# Nanobody variants against a DUF5678 domain-containing protein

Target, DUF5678 domain-containing protein: MKAEEFLLKHSQELSKKYAGKYIAVVGDKVVAASRSAVQAYKEAKKKYPKEEIGIFYMPTEEETVTLLWNFRISRGMEGFYQ

Starting nanobody, numbered sequentially along the chain: QWQLVESGGGLVQAGGSLRLSCTASGFTNPINLMAWYRQTAGNEREWVAFIESNGDTDYAKSVKGRFTISRDNAKNTVYLQMNSLKPEDTAVYYCATLVLSRTGLYIFEYWGQGTPVTVSS

Co-folded model of the target and the binder:
């Protein structure tokens, strides 16, 4: 399962658990989470040095509203295809 | 427009040393992390070393004690000093950078073209 499919399938659950954090995903599991994108990335690569890692920011409810407005105005906010 | 330019690869005897360089230019946002990866034929790309903007470093177990990552902020250049080279270190070495978007909502990975290293026995 690609990270994108994993996120779509579990989006409500992940948003609640990891609100305001970056998550690192390998296959179908979250392998690291941090408020620092760099730390989430590094932790994941240390554990899985050969694996492709998806890094995703999990917005809070407030940020989700802001992101939706900015997405309608600017297409450059999305780090992940929708 | 951004560029990552790698150099320093080549052919070297086992036990020898090489120094790789990667110069970054044209990035409009600060680079948060620079890294070296390597890829052998038929395999996935493997993480080798990280260096953060504050100078903190991390190494893969297979290279710790033999390889040293460093940076020269004035030249916007990252180095990988590779000592005590083994045939298993034969790979194409890639420089990579992580850049956060201005909002902090996105991470962008940027990759160099790769520089080949061959370690003969």
């Amino acid at each position: 399962m690609k990270a994108e499919e994993f996120l779509l399938k579990h989006s409500q659950e992940l948003s609640k658990k990891y609100a305001g954090k970056y998550i690192a995903v390998v296959g179908d599991k979250v392998v690291a989470a941090s408020r620092s994108a760099v730390q989430a990335y590094k932790e994941a690569k240390k554990k899985y040095p050969k694996e492709e890692i998806g890094i995703f920011y999990m917005p809070t409810e407030e940020e989700t509203v802001t992101l939706l407005w900015n997405f309608r105005i600017s297409r450059g906010m999305e780090g992940f295809y929708q | 427009q951004w560029q990552l330019v790698e150099s320093g690869g080549g052919l070297v005897q086992a036990g020898g040393s090489l120094r790789l360089s990667c110069t970054a230019s044209g990035f409009t946002n600060p680079i948060n992390l620079m890294a070296w990866y390597r890829q052998t034929a038929g395999n996935e790309r493997e993480w080798v070393a990280f260096i953060e903007s504050n100078g903190d470093t991390d190494y893969a177990k297979s290279v710790k004690g033999r390889f040293t990552i460093s940076r020269d902020n004035a030249k916007n250049t990252v180095y990988l000093q590779m000592n005590s080279l083994k045939p298993e270190d034969t790979a194409v070495y890639y420089c990579a950078t992580l850049v956060l978007s201005r909002t902090g909502l996105y991470i962008f990975e940027y990759w160099g073209q790769g520089t080949p290293v061959t370690v003969s026995s």

All structures and binding effects here were predicted rather than measured, and experiments might show otherwise.

## Design 1

Replacing isoleucine 107 with alanine in the binder's CDR3 greatly improved predicted binding. Ile107 had rested against target Tyr22, Ala37 and Ile55. Of these, alanine touched only Ile55, but the pose shifted and new backbone hydrogen bonds joined binder Ala107 to target Ile55 and binder Leu105 to target Tyr57. The smaller side chain probably let the loop approach closely enough to pair with this target strand. This design became the template.

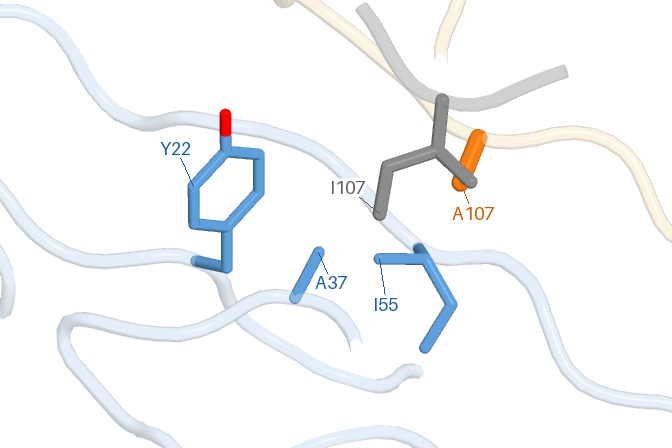
Isoleucine 107 to alanine, with the old side chain gray, the new one orange, and target Tyr22, Ala37 and Ile55 blue. Throughout, dashed lines are the polar contacts of just the one model drawn; the text follows the consensus of the predictions, so the two can differ.

## Design 2

The CDR3 replacement leucine 105 to isoleucine underperformed the template in silico. The backbone hydrogen bond to target Tyr57 survived, but packing against that residue was lost. Isoleucine branches closer to the backbone, which may have left it poorly shaped to reach the ring.

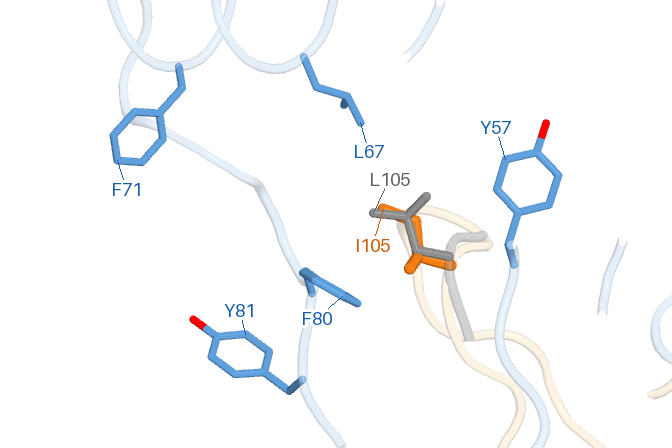
Leucine 105 to isoleucine, with target Tyr57, Leu67 and Phe80.

## Design 3

With glycine 104 to tryptophan and glutamate 109 to methionine, both in CDR3, predicted affinity was lower. Trp104 kept the backbone hydrogen bond to target Tyr22 and added contacts with Tyr57 and Leu67. Met109 still lay against target Tyr41 but lacked glutamate's hydrogen bond to it and salt bridge to Lys45. These polar losses may have outweighed the added packing, although neither replacement was tested alone.

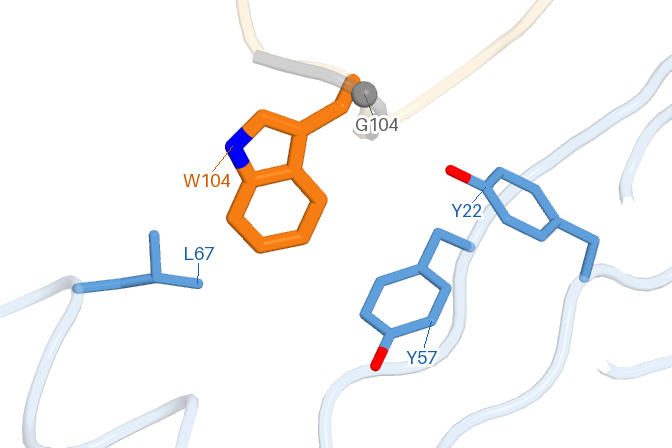
Glycine 104 to tryptophan, with target Tyr22, Tyr57 and Leu67.

## Design 4

Changing leucine 100 to phenylalanine in CDR3 sharply reduced predicted binding. Leucine had touched target Tyr22 and Ala37, whereas phenylalanine met only Ala37. The rigid ring was probably a poor fit for this spot between strand and helix.

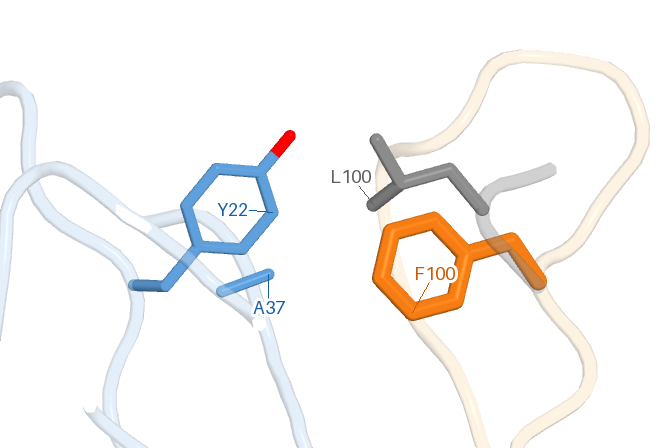
Leucine 100 to phenylalanine, with target Tyr22 and Ala37.

## Design 5

Asparagine 54 to aspartate and aspartate 58 to glutamate, combined in CDR2, outperformed the template in silico. Binder position 54 had no lasting target contact before or after. Asp58 had touched target Lys42 and Lys46 but formed a salt bridge only with Lys46, while the longer Glu58 bridged to both. That reach could explain the gain, though the added charge of Asp54 might also have suited the lysine-rich helix from a distance. Both replacements were carried forward in the new template.

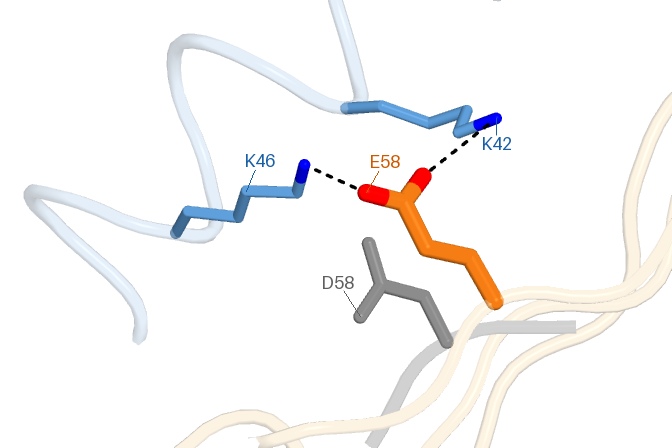
Aspartate 58 to glutamate, with target Lys42 and Lys46.

## Design 6

Tyrosine 106 to phenylalanine in CDR3 left predicted binding essentially unchanged. Either ring lay against target Phe56, suggesting that the hydroxyl contributed little. The template kept its tyrosine.

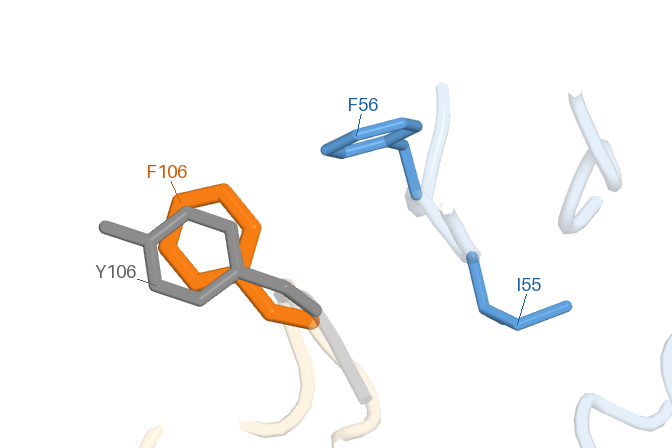
Tyrosine 106 to phenylalanine, with target Ile55 and Phe56.

## Design 7

A design carrying asparagine 32 to valine in CDR1 and alanine 107 to leucine in CDR3 was inferior by the score. Val32, like asparagine, only grazed target Val38. Leu107 kept the backbone bond and packing with target Ile55 and also reached Tyr22 and Ala37. Elsewhere, binder Leu33 lost contact with target Val38, and binder Asn43 and Glu52 lost their hydrogen bonds to target Lys50 and Gln39, respectively. Bulk at 107 may have disturbed the wider fit, but its effect was not isolated.

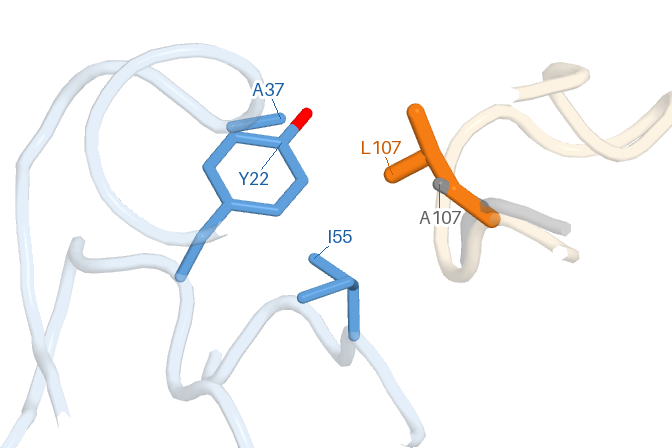
Alanine 107 to leucine, with target Tyr22, Ala37 and Ile55.

## Design 8

On changing phenylalanine 50 to aspartate in CDR2, predicted affinity decreased steeply. The ring had covered target Tyr41, Lys42 and Lys46, while aspartate engaged only Lys42, forming a salt bridge. Among other rearrangements, binder Tyr37 lost its hydrogen bond to target Tyr41. Lysines offer long hydrocarbon stems as well as charged tips, and a new ion pair apparently could not replace broad nonpolar contact here.

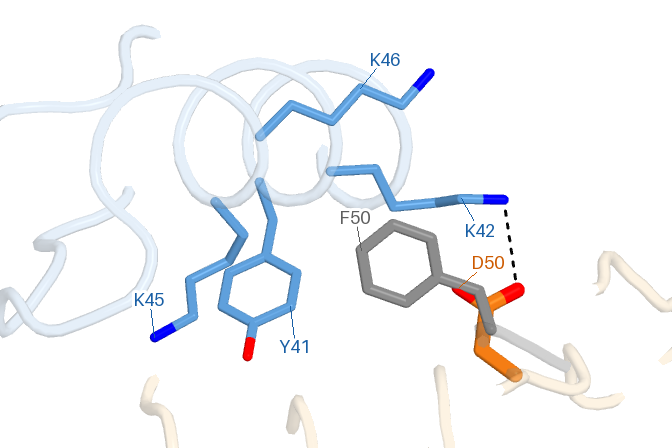
Phenylalanine 50 to aspartate, with target Tyr41, Lys42, Lys45 and Lys46.

## Design 9

Glutamate 52 to histidine and glutamate 58 to asparagine, both in CDR2, gave much lower predicted affinity. In the template, Glu52 touched target Val38, hydrogen-bonded to Gln39 and formed a salt bridge with Lys42, while Glu58 paired with target Lys42 and Lys46. The variant could not be placed reliably on the target, so its contacts were unknown. Loss of negative charge facing the lysines was a plausible cause.

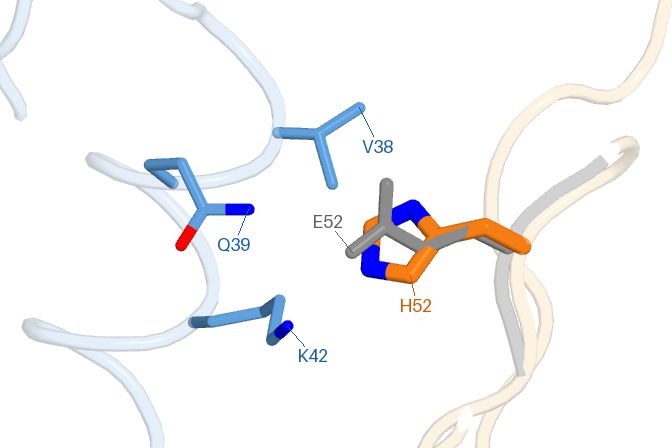
Glutamate 52 to histidine, overlaid on the template's pose, with target Val38, Gln39 and Lys42.

## Design 10

The CDR1 replacement asparagine 32 to methionine was about level with the template by the score and was not kept. Methionine settled against target Val38, which asparagine had only brushed. However, binder Leu33 lost that same partner and binder Leu100 lost target Ala37, so the gain and losses may have cancelled.

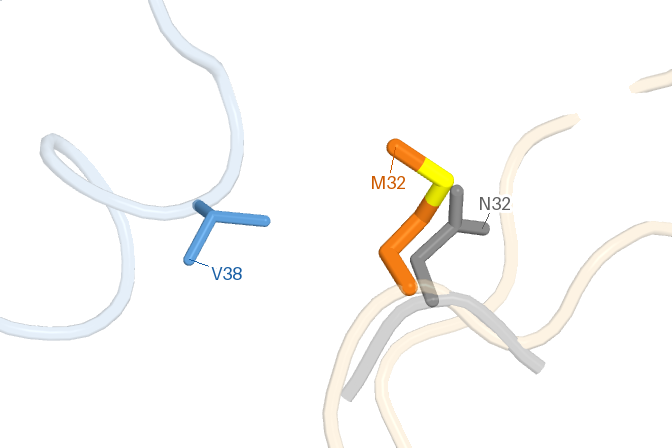
Asparagine 32 to methionine, with target Val38.

## Design 11

Leucine 105 to glycine in CDR3 underperformed by a wide margin in silico. The backbone bond to target Tyr57 remained, with no side chain left to cover the ring. Framework contacts also changed, with binder Tyr37 and Arg45 leaving target Pro49. Lost packing and a more flexible loop could both have contributed.

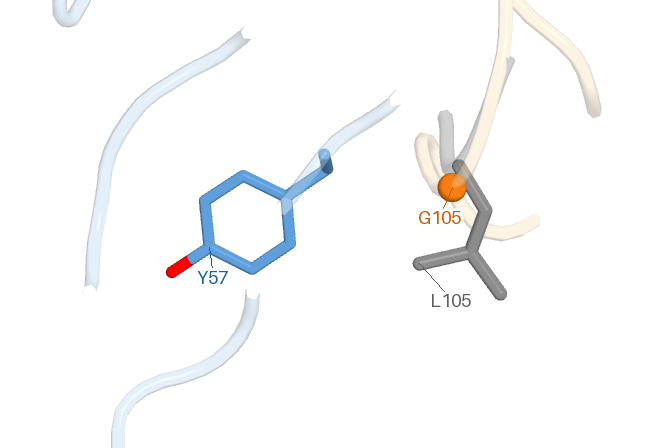
Leucine 105 to glycine, with target Tyr57.

## Design 12

With leucine 100 to valine and leucine 105 to phenylalanine in CDR3, predicted binding was about unchanged. Leu100 had rested on target Ala37, whereas the shorter valine only skimmed Ala37 and Tyr22. Phe105 preserved both the backbone bond and the packing with target Tyr57. Both replacements seemed tolerated, although opposing effects could not be excluded, and neither was carried forward.

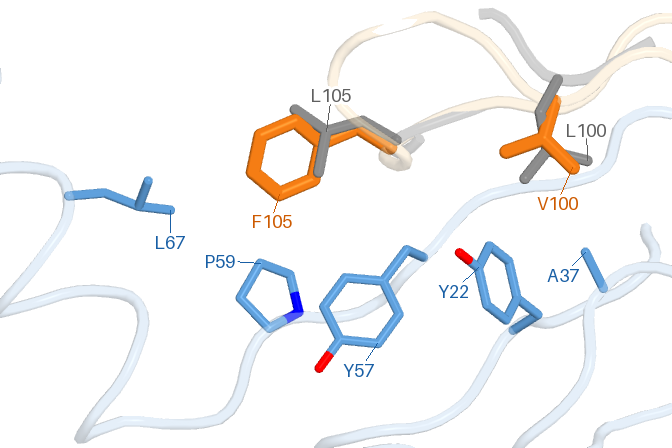
Leucine 100 to valine and leucine 105 to phenylalanine, with target Tyr22, Ala37 and Tyr57.

## Design 13

Changing leucine 98 to isoleucine in CDR3 made predicted affinity far lower. Leucine had spanned Val38 and Tyr41 on the target helix, and isoleucine retained only Tyr41. With size and hydrophobicity nearly identical, branching probably mattered, though the lost contact did not fully explain so large an effect.

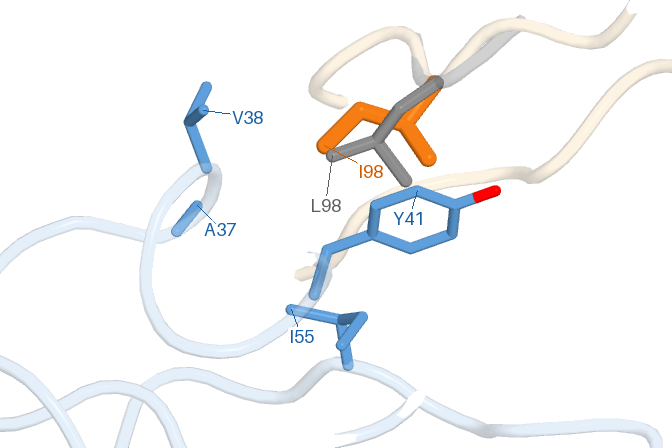
Leucine 98 to isoleucine, with target Ala37, Val38, Tyr41 and Ile55.

## Design 14

Leucine 33 to arginine in CDR1 was far inferior by the score. Leucine had nestled among target Val38, Tyr41 and Lys42, and no dependable binding arrangement emerged for the variant. A long, positive side chain would probably have disrupted this nonpolar contact and been repelled by Lys42.

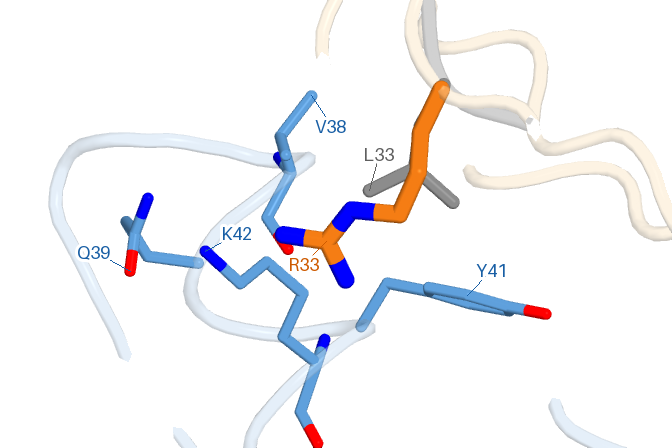
Leucine 33 to arginine, overlaid on the template's pose, with target Val38, Tyr41 and Lys42.

## Design 15

Together, leucine 105 to tyrosine and tyrosine 106 to phenylalanine in CDR3 roughly matched the template in silico. Tyr105 kept leucine's interactions with target Tyr57 and extended to Leu67 and Phe80, while binder Phe106 stayed against target Phe56. Since Phe106 alone had been neutral in design 6, the wider reach of Tyr105 apparently added little. The template was retained.

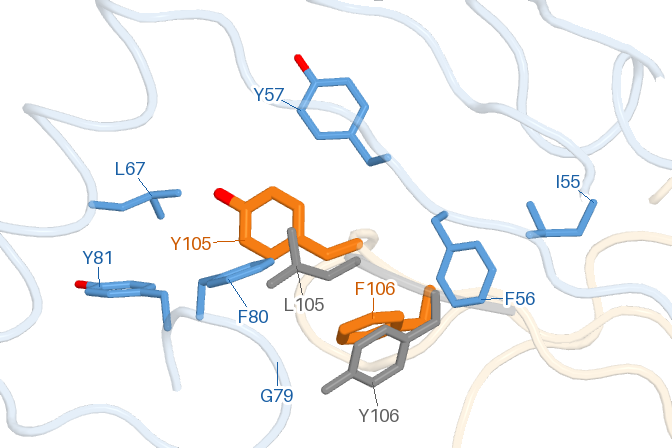
Leucine 105 to tyrosine and tyrosine 106 to phenylalanine, with target Phe56, Tyr57, Leu67 and Phe80.

## Design 16

Asparagine 32 to isoleucine in CDR1, with glutamate 109 to phenylalanine in CDR3, greatly reduced predicted binding. The modelled complex was too uncertain for contacts to be read. In the template, Asn32 made only glancing contact with target Val38, whereas Glu109 hydrogen-bonded to target Tyr41 and paired with Lys45. Phenylalanine could supply neither polar interaction, making 109 the likelier cause, though the replacements were not separated.

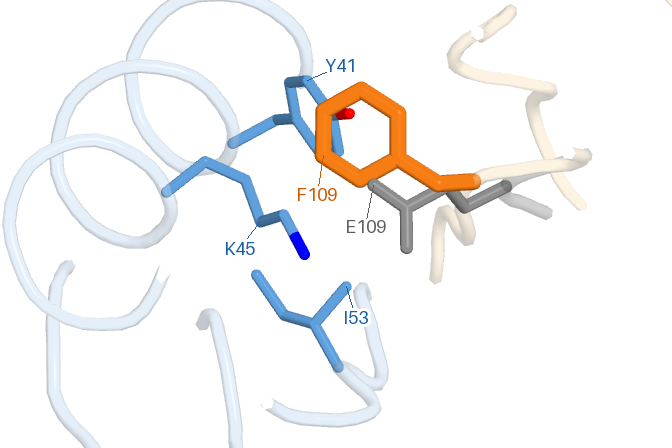
Glutamate 109 to phenylalanine, overlaid on the template's pose, with target Tyr41, Lys45 and Ile53.

## Final design and target preferences

The best design overall was design 5: QWQLVESGGGLVQAGGSLRLSCTASGFTNPINLMAWYRQTAGNEREWVAFIESDGDTEYAKSVKGRFTISRDNAKNTVYLQMNSLKPEDTAVYYCATLVLSRTGLYAFEYWGQGTPVTVSS

It carried isoleucine 107 to alanine, asparagine 54 to aspartate and aspartate 58 to glutamate. It far outperformed the starting nanobody in silico, and its interface was predicted with moderate confidence.

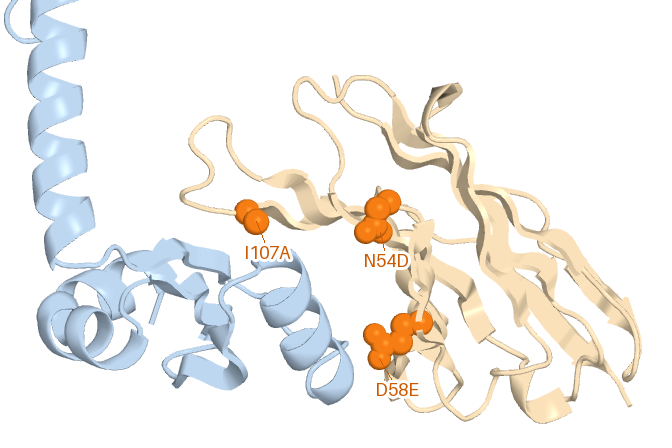
The final complex, with the target pale blue, the binder pale orange and side chains that differ from the start as orange spheres.

Along the target's Ile55 to Tyr57 strand, the predictions favored backbone pairing with CDR3, with a small alanine at binder position 107. Position 105 needed a side chain able to lie against target Tyr57: leucine served, as did phenylalanine or tyrosine in combined designs. Either of those rings suited position 106.

Against the target helix, they favored a nonpolar patch of binder Leu33, Phe50 and Leu98, accompanied by glutamates at 52, 58 and 109 facing target Lys42, Lys45 and Lys46. Support for those glutamates came only from paired replacements.

The predictions argued against arginine or aspartate in the nonpolar patch at binder positions 33 and 50, respectively, and against removing the acidic side chains. They also disfavored isoleucine at 98 or 105, glycine at 105, phenylalanine at 100 and bulk at 107. Extra packing from larger side chains at 32 or 105 brought no predicted gain.